Consider the chemical problem of gripping a surface that offers very little to hold. The site in these notes lies mostly on helices. Part of it is lined with alanines, which are nearly flat and give a binder only shallow greasy contact. Around them sit residues of a different character: polar side chains that want hydrogen-bonding partners, positive and negative charges, and an exposed aromatic ring. A good binder has to fit the shallow part closely and also satisfy the polar part.

The target is HPr, a small protein that carries phosphate in the bacterial sugar-uptake system; the sequence used here may be one domain of a longer chain. The binder is a nanobody, a single antibody domain that reaches its target through three loops, CDR1, CDR2 and CDR3. All the structures below are computed models, and every change in binding is a model's forecast, not something seen in an experiment.

Target sequence: MPLERLVTVTNPLGLHARPSARLVTVVNQFKSRVLLRRADDPNFVDAGSILSVMFLAAARGTPLVIRVEGEDEAAAMAAVVALFSEGQESSHVF

Starting nanobody: QVQLQESGGGLVQAGGSLRLSCAASGHSISNYNIGWFRQAPGKEREFVGAILTIVDFASYADSVKDRFTISRDNAKNTVYLEMNNLKPEDTAVYYCAAKDPDAPGIGDEDNYAYWGQGTQVTVSS

Backbone model:
């Protein structure tokens, strides 16, 4: 079963080009498939594609669902969640 | 160009611990993803683990997960590999290597441009 986690965009300017590039760079370190969607949109985009990530148009405060499946899925999920946490544990975000 | 030097290898009994150091010079270690690889005699070099610079997060091969820990000390420009509960199958030459954080595949040795000379770890039964 794929892993899923809810995170919130904390960057003041949202998922613009710079944070989107950082996300893609981290995702591309892993073999697992990483998908991302807005919580209010059932459609996932490929988190390994900067254009797809930017298409989400996720502003600060937007809840996102991360889905990860693959041989290194636990490590990939932890790395991606760490990006959204920026020095805080994201496990308490609802 | 970053230059890497491993140290801390040696002989240890099974169940024991060692800490390896990967000291960098020429450039800051914070500019790279740093990986650890190992090669046992007659075997292909294999990925052990790596620390990502963007998120300060470490990922490990399944064979060493929960026994090995990678950490970074930017002030000393050094990455560490703490190896606990060592087994005879951990016997190998251990290498640290640096890659551009924008290059993909944290476990793909072909994407690592800079390598140390290696340090021998021998685990006796």
């Amino acid at each position: 079963m794929p892993l899923e986690r809810l995170v919130t965009v904390t960057n003041p300017l949202g998922l613009h080009a710079r944070p989107s590039a950082r996300l893609v760079t981290v995702v591309n370190q892993f073999k697992s498939r990483v998908l991302l969607r807005r919580a209010d949109d059932p459609n996932f985009v490929d988190a390994g594609s900067i254009l797809s990530v930017m298409f989400l148009a996720a502003a600060r405060g937007t809840p996102l669902v991360i889905r990860v499946e693959g041989e290194d899925e636990a490590a990939a999920m932890a790395a991606v969640v760490a990006l959204f946490s920026e020095g805080q544990e994201s496990s308490h975000v609802f | 160009q970053v230059q890497l030097q491993e140290s801390g290898g040696g002989l240890v009994q099974a169940g024991g611990s060692l800490r390896l150091s990967c000291a960098a010079s020429g450039h800051s270690i914070s500019n790279y993803n740093i990986g650890w690889f190992r090669q046992a005699p007659g075997k292909e070099r294999e990925f052990v683990g790596a620390i990502l610079t963007i998120v300060d997060f470490a990922s490990y091969a399944d064979s060493v997960k929960d026994r090995f820990t990678i950490s970074r000390d930017n002030a000393k420009n050094t990455v560490y590999l703490e190896m606990n509960n060592l087994k005879p199958e951990d016997t190998a030459v251990y290498y640290c290597a640096a890659k551009d954080p924008d290059a993909p595949g944290i476990g793909d040795e072909d994407n690592y441009a800079y390598w140390g000379q290696g340090t021998q770890v021998t685990v006796s039964s």

Residues are numbered sequentially along each chain shown, not by an antibody numbering scheme.

On the target, the helical part of the site includes Arg22, Thr25, Val26, Asn28, Gln29, Ala75, Ala78, Ala79, Ala82, Leu83 and Glu86, while Phe30 and Lys31 lie in loops. In the starting model, the nanobody's CDR2 covers the greasy part. Its Leu52 rests on target Gln29 and Phe30, Ile54 on Thr25 and Val26, Val55 on Ala82 and Leu83, and Phe57 on Ala78 and Ala79. The backbone of Ile54 also hydrogen-bonds to Arg22. CDR3 handles the polar part: Lys99, Pro101, Ala103 and Ile106 all hydrogen-bond to Gln29, and Gly105 pairs backbone to backbone with Asn28. Each step below changes the working design, which at first is this starting nanobody.

Step 1 places proline in place of Val55, in CDR2. Binding is predicted to be strongly impaired, so the working design stays as it is. Val55 had its side chain against target Ala82 and Leu83. With Pro55 the model cannot place the binder reliably, so there are no new contacts to read. A likely reason is that proline stiffens the backbone and may not allow the shape this loop needs.

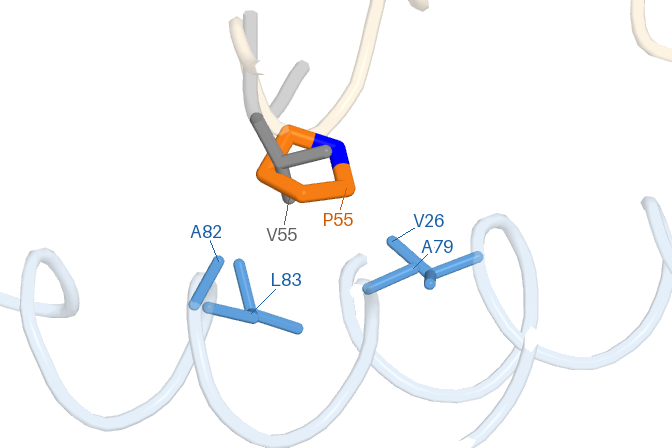
Proline (orange) in place of Val55 (gray) on the nanobody, with target residues Val26, Ala79, Ala82 and Leu83 in blue. Only one of the repeated predictions is pictured each time, with dashes for its possible hydrogen bonds; the text follows the consensus of the predictions, so the two can differ.

Step 2 combines two mutations: isoleucine in place of Leu52 in CDR2, and histidine in place of Gly105 in CDR3. The modelled interface neither improves nor deteriorates to any real degree, and the working design is not changed. Ile52 keeps the contacts of Leu52 with target Gln29 and Phe30, as might be expected from a side chain of equal size and similar greasiness. His105 keeps the backbone pairing with Asn28 and adds contact with Lys31, while neighboring Pro104 loses its contact with Asn28. Val55 also gains contact with Val26. These shifts bring no predicted net benefit.

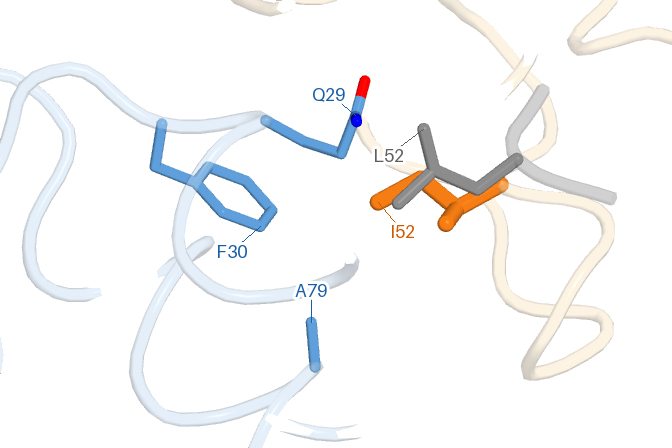
Isoleucine in place of Leu52, shown with target residues Gln29, Phe30 and Ala79.

Step 3 turns to the alanine-lined area, with tryptophan in place of Phe57 in CDR2. The modelled interface deteriorates, and the mutation is dropped. Phe57 lay against target Ala78 and Ala79; Trp57 touches both and reaches Ala75 as well. More contact comes with a worse prediction, so the contact list does not explain the result. Perhaps the larger ring system is awkward to fit here.

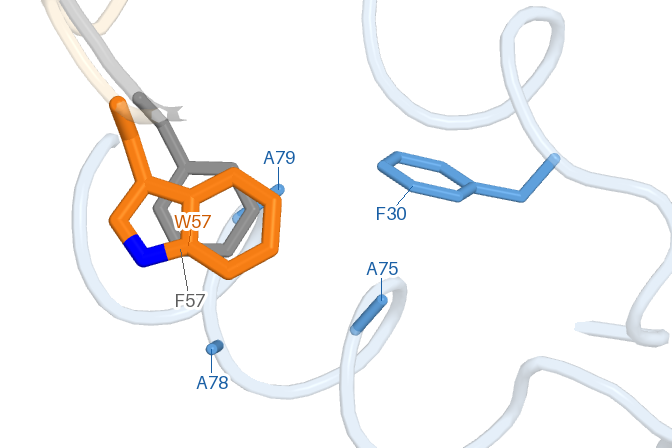
Tryptophan in place of Phe57, shown with target residues Phe30, Ala75, Ala78 and Ala79.

In step 4, Val55 is changed again, this time with phenylalanine in its place. A strong loss of binding is predicted, and the working design keeps its valine. The contacts with target Ala82 and Leu83 can no longer be relied on, because the model finds no dependable placement for the variant. Phenylalanine is greasy like valine but much larger, so size is the likely problem. Taken with step 1, this suggests a position that is sensitive to shape and not only to greasiness.

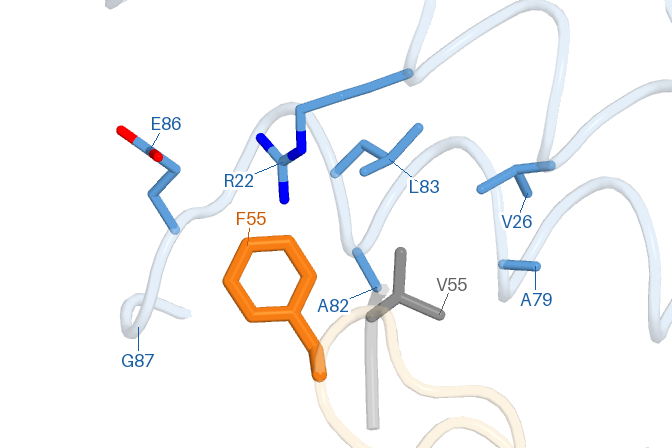
Phenylalanine in place of Val55, laid onto the earlier design's pose, with target residues Arg22, Val26, Ala79, Ala82, Leu83, Glu86 and Gly87.

Step 5 introduces glycine in place of Leu52 together with asparagine in place of Ser59, both in CDR2. Binding is predicted to fall sharply, and neither mutation is kept. Leu52 had covered target Gln29 and Phe30, whereas Ser59 made only slight contact with Phe30 and Ala75. The variant has no trustworthy modelled position. Glycine has no side chain to replace the greasy contact of leucine, which may account for much of the loss, but the pair was tested together and the blame cannot be divided.

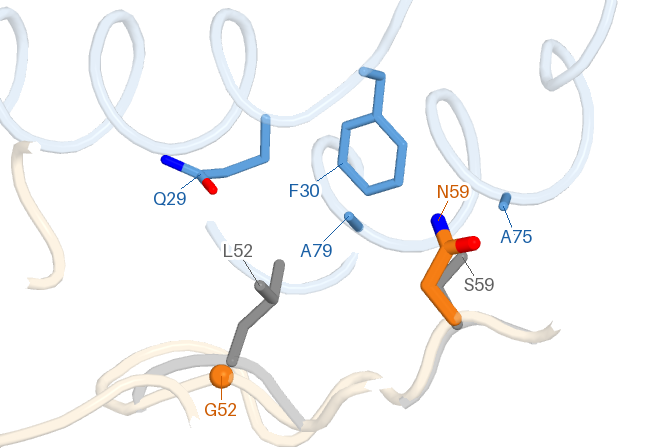
Glycine in place of Leu52 and asparagine in place of Ser59, laid onto the earlier design's pose, with target residues Gln29, Phe30, Ala75 and Ala79.

Step 6 moves to CDR3, with threonine in place of Lys99. The prediction is a severe loss, and lysine remains in the working design. Lys99 hydrogen-bonds to target Gln29; after the mutation the model is too unsure of the complex for any contact to be trusted. Threonine can also form hydrogen bonds, but it is much shorter and carries no charge, so it may not reach as lysine does.

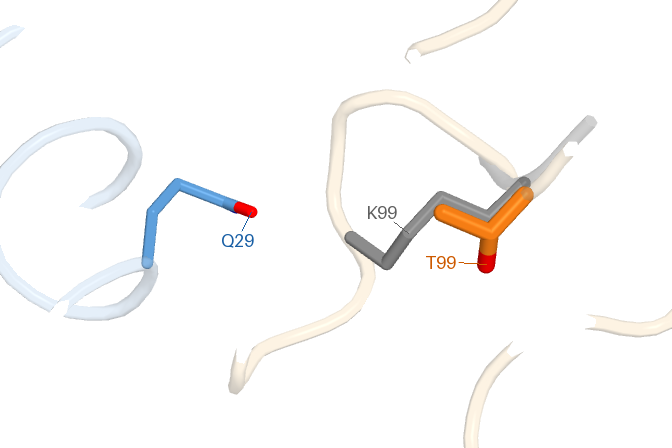
Threonine in place of Lys99, shown with target residue Gln29.

Step 7 puts asparagine in place of Pro101 and histidine in place of Ile106, both in CDR3. The modelled interface deteriorates greatly, and the working design is unchanged. Both original residues meet target Gln29: Pro101 through a backbone hydrogen bond, Ile106 through backbone pairing and side-chain contact. Neither set of contacts can be confirmed in the variant. Both replacements are more polar than the originals, and losing the greasy side chain of Ile106 may matter, but this step cannot separate the two.

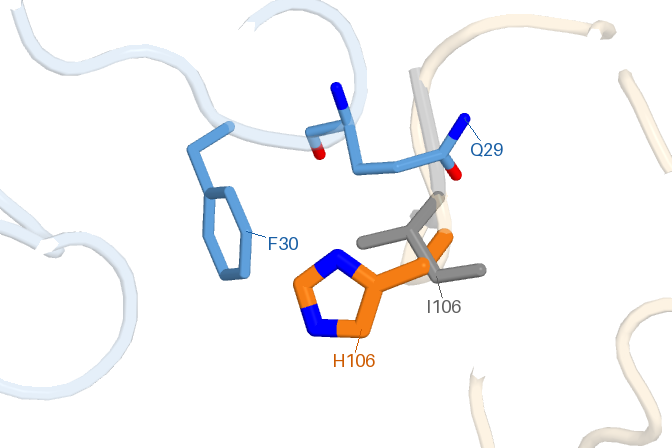
Histidine in place of Ile106, shown with target residues Gln29 and Phe30.

Step 8 pairs valine in place of Asn33, in CDR1, with proline in place of Ile54, in CDR2. This double mutant is predicted to bind far less well, and it is set aside. Asn33 had only a marginal contact with target Gln29. Ile54 did more, with its backbone hydrogen bond to Arg22 and its side chain against Thr25 and Val26. No reliable arrangement replaces these. Proline has no backbone N–H and bends less freely, which could disturb the loop, though the change at Asn33 may also contribute.

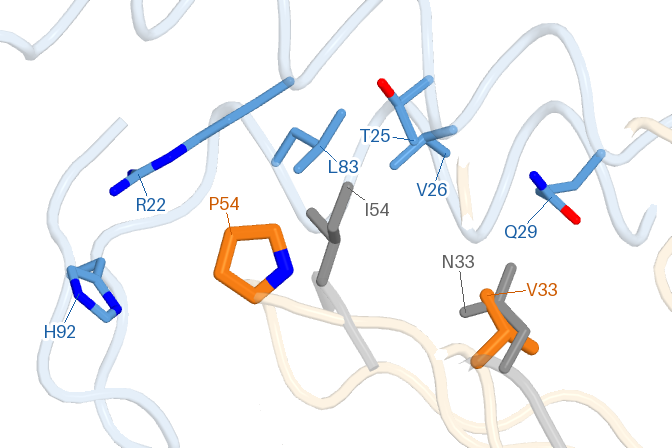
Proline in place of Ile54 and valine in place of Asn33, shown with target residues Arg22, Thr25, Val26, Gln29, Leu83 and His92.

Step 9 exchanges two neighbors in CDR3, with glutamine in place of Gly105 and threonine in place of Ile106. Binding is again predicted to be strongly impaired, and both original residues stay. Gly105 pairs with the backbone of target Asn28, and Ile106 pairs with and rests on Gln29; the model supports neither contact once both are changed. Since histidine at 105 was tolerated in step 2, a side chain there is not harmful in itself. The loss of greasy surface at 106 is a reasonable suspect, but not a proven one.

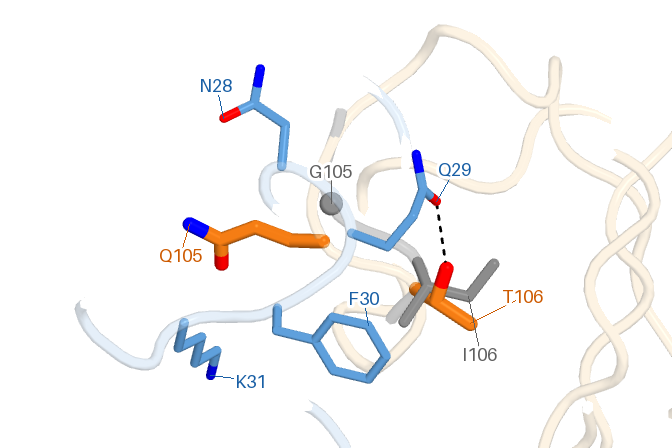
Glutamine in place of Gly105 and threonine in place of Ile106, shown with target residues Asn28, Gln29, Phe30 and Lys31.

Step 10 sets glutamate in place of Lys99 and glycine in place of Ala103. A large loss is predicted, and the working design carries on without them. Lys99 and the backbone of Ala103 both hydrogen-bond to target Gln29, and the model gives no dependable view of either bond afterward. Glutamate reverses the charge at 99, while glycine makes the loop more flexible at 103. Either could do harm, and the data do not say which does.

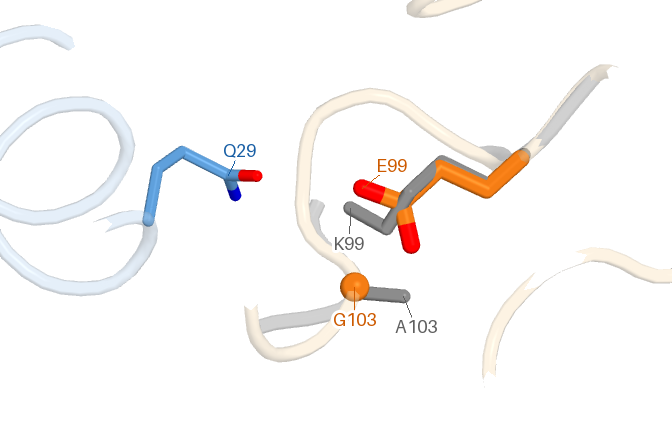
Glutamate in place of Lys99 and glycine in place of Ala103, shown with target residue Gln29.

Step 11 returns to the alanine-lined area, with alanine in place of Phe57. Predicted binding is about the same, so the working design keeps phenylalanine. The ring had touched target Ala78 and Ala79; the small Ala57 touches only Ala79. Losing most of a large aromatic side chain at almost no predicted cost suggests that the ring adds little here. Alongside step 3, it seems that this shallow surface does not reward bulk.

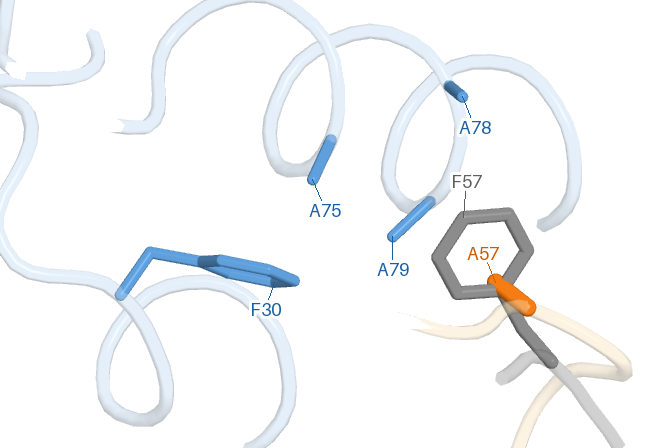
Alanine in place of Phe57, shown with target residues Phe30, Ala75, Ala78 and Ala79.

In step 12, leucine takes the place of Ile54 and valine the place of Pro104. The modelled interface deteriorates, though less drastically than in many earlier steps, and neither mutation is adopted. Ile54 had bonded to target Arg22 and covered Thr25 and Val26, and Pro104 had rested on Asn28. The model does not place the variant securely. Leucine is as large and greasy as isoleucine but branches differently, so shape may matter at 54; the change at 104 leaves that uncertain.

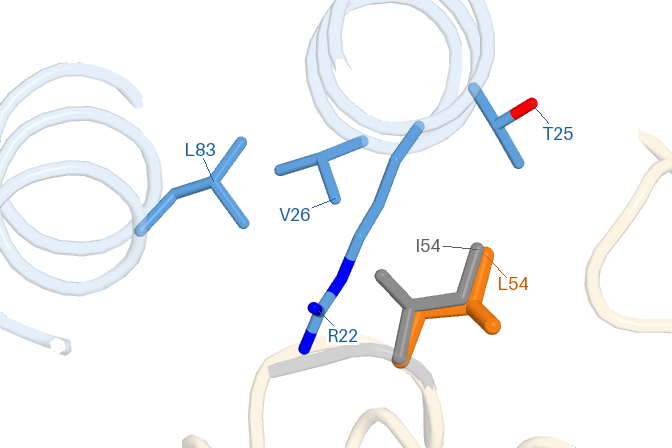
Leucine in place of Ile54, shown with target residues Arg22, Thr25, Val26 and Leu83.

Step 13 changes two CDR2 residues, with tyrosine in place of Leu52 and glutamate in place of Ile54. Binding is predicted to be strongly impaired, and the working design stands. Leu52 had lain on target Gln29 and Phe30, and Ile54 on Thr25 and Val26; the model no longer offers a pose in which to look for either. Glutamate puts a charge where a greasy side chain met Val26, a probable cost even with Arg22 nearby. Tyrosine's added bulk may also hurt.

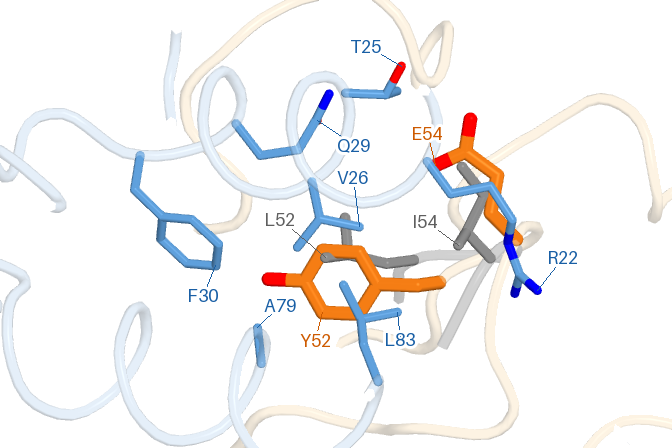
Glutamate in place of Ile54 and tyrosine in place of Leu52, shown with target residues Arg22, Thr25, Val26, Gln29, Phe30, Ala79 and Leu83.

Step 14 makes a single mutation in CDR3, arginine in place of Asp102. It is predicted to improve binding, and Arg102 enters the working design. The direct contacts hardly account for this: Asp102 made only a faint contact with target Thr25, and so does Arg102. The visible change is elsewhere, where the backbone of the binder's Asp56 now hydrogen-bonds to target Glu86. Swapping a negative charge for a positive one may help over a longer range, but the contacts do not establish it.

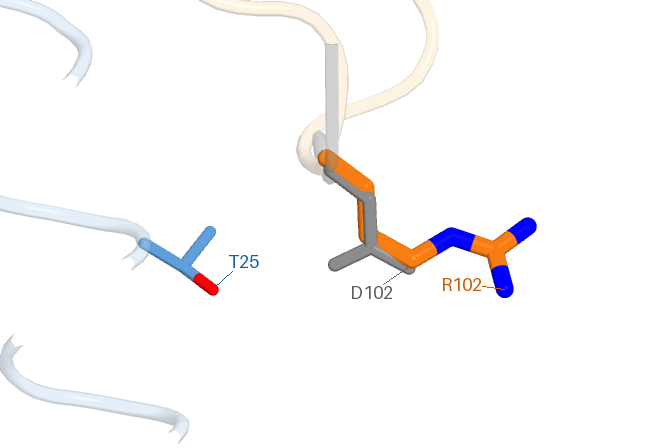
Arginine in place of Asp102, shown with target residue Thr25.

Step 15 builds on that design with tyrosine in place of Gly105 and serine in place of Gly107, both in CDR3. The modelled interface improves again, and both mutations are carried forward. Tyr105 keeps the backbone pairing with target Asn28 and adds a side chain that lies against Phe30 and Lys31. Ser107 makes only slight contact with Lys31. Ile106 also gains contact with Phe30, while Pro104 gives up Asn28. An aromatic ring suits a neighbor like Phe30, so Tyr105 is the likelier source of the gain, although the pair was tested together.

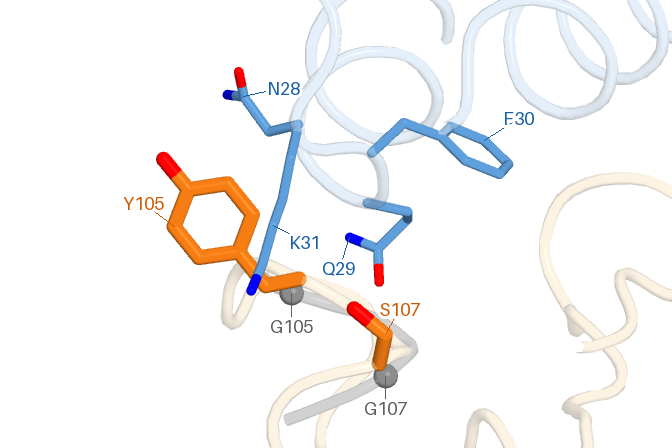
Tyrosine in place of Gly105 and serine in place of Gly107, shown with target residues Asn28, Gln29, Phe30 and Lys31.

Step 16 puts aspartate in place of Arg102 and glycine in place of Tyr105, restoring the starting residues at both positions while Ser107 remains. Binding is predicted to suffer badly, and the working design keeps Arg102 and Tyr105. Gly105 still pairs with target Asn28 but loses Phe30 and Lys31. The contacts of Ile54 with Val26 and Val55 with Glu86 go too, as does the backbone bond from Asp56 to Glu86. Pro104 regains Asn28, which evidently does not compensate. Ser107 alone, then, does not preserve the earlier gains.

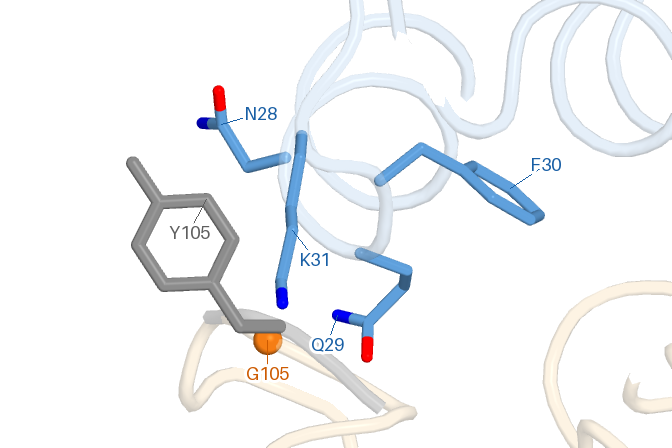
Glycine in place of Tyr105, shown with target residues Asn28, Gln29, Phe30 and Lys31.

Step 17 has methionine in place of Ile54, in CDR2, and glutamate in place of Asp110, in CDR3. The pair is predicted to improve binding, and both mutations join the working design. In the design just before, Ile54 lay against target Arg22, Thr25 and Val26. Met54 keeps only Arg22, but its backbone now hydrogen-bonds to that residue. Neither Asp110 nor Glu110 holds a steady contact with the target. Elsewhere, the binder's Asp108 forms a salt bridge with Lys31, and Val55 loses Glu86. The new salt bridge is a plausible source of the gain, but which mutation brings it about is unclear.

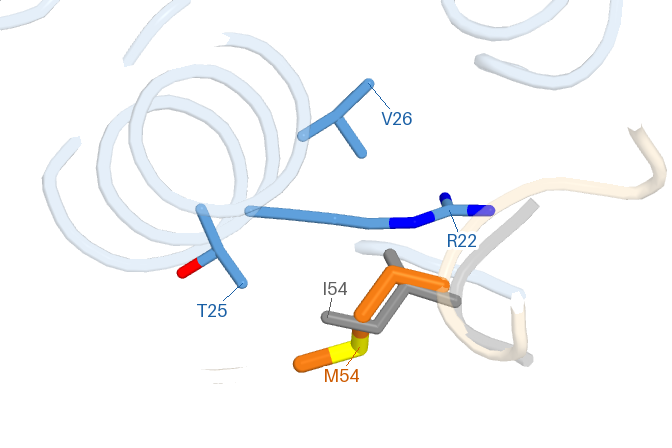
Methionine in place of Ile54, shown with target residues Arg22, Thr25 and Val26.

The working design after step 17 is the best overall, and it is predicted to bind much better than the starting nanobody. It carries Met54, Arg102, Tyr105, Ser107 and Glu110.

Final nanobody: QVQLQESGGGLVQAGGSLRLSCAASGHSISNYNIGWFRQAPGKEREFVGAILTMVDFASYADSVKDRFTISRDNAKNTVYLEMNNLKPEDTAVYYCAAKDPRAPYISDEENYAYWGQGTQVTVSS

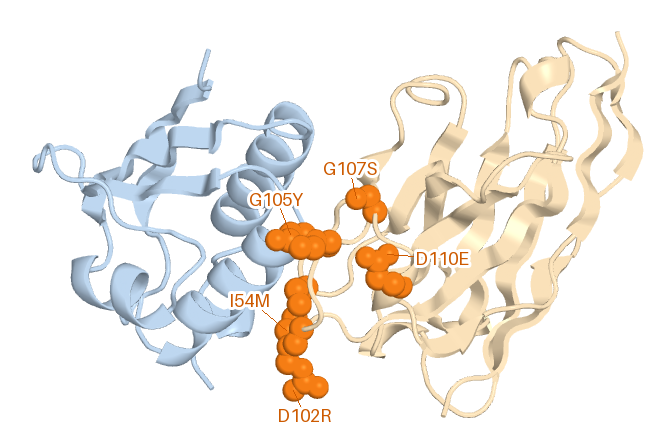
The whole final complex, with the target in pale blue, the nanobody in pale orange, and the side chains that differ from the start as orange spheres.

What, then, does this target want from a binder? The predictions favor a CDR3 that meets Gln29 with several hydrogen bonds at once. Lysine at 99 looks important: threonine alone is predicted to be very damaging, and glutamate fares no better, though it was tested with a second change. Pro101 and Ala103 supply backbone bonds to Gln29, and their replacements were tried only in failing pairs, so leaving them alone is prudent, not proven necessary. Ile106 adds greasy contact with Gln29 and Phe30, and both polar replacements appeared in strongly impaired pairs.

At 105, an aromatic side chain that reaches Phe30 and Lys31 is favored, while the backbone pairing with Asn28 is kept. At 102, arginine is favored over aspartate, for reasons the contacts leave open. A negative charge near Lys31 also looks useful, as Asp108 shows in the final model.

In CDR2, position 55 calls for a compact, greasy side chain such as valine against Ala82 and Leu83; proline and phenylalanine are each predicted to be very harmful. Position 52 accepts leucine or isoleucine over Phe30, while glycine and tyrosine appeared only in failing pairs. Position 54 favors a flexible, greasy methionine beside Arg22, with the caution that every mutation there came with a partner. At 57, the alanines ask for little: phenylalanine and alanine are predicted to do about equally well, and tryptophan worse.

The main things to avoid are bulk forced onto the shallow greasy surface, proline at 55, and the loss of lysine at 99. One weakness remains for a future design: the binder's Asp56 bonds to Glu86 through its backbone, yet its negative side chain sits close to that residue's like charge.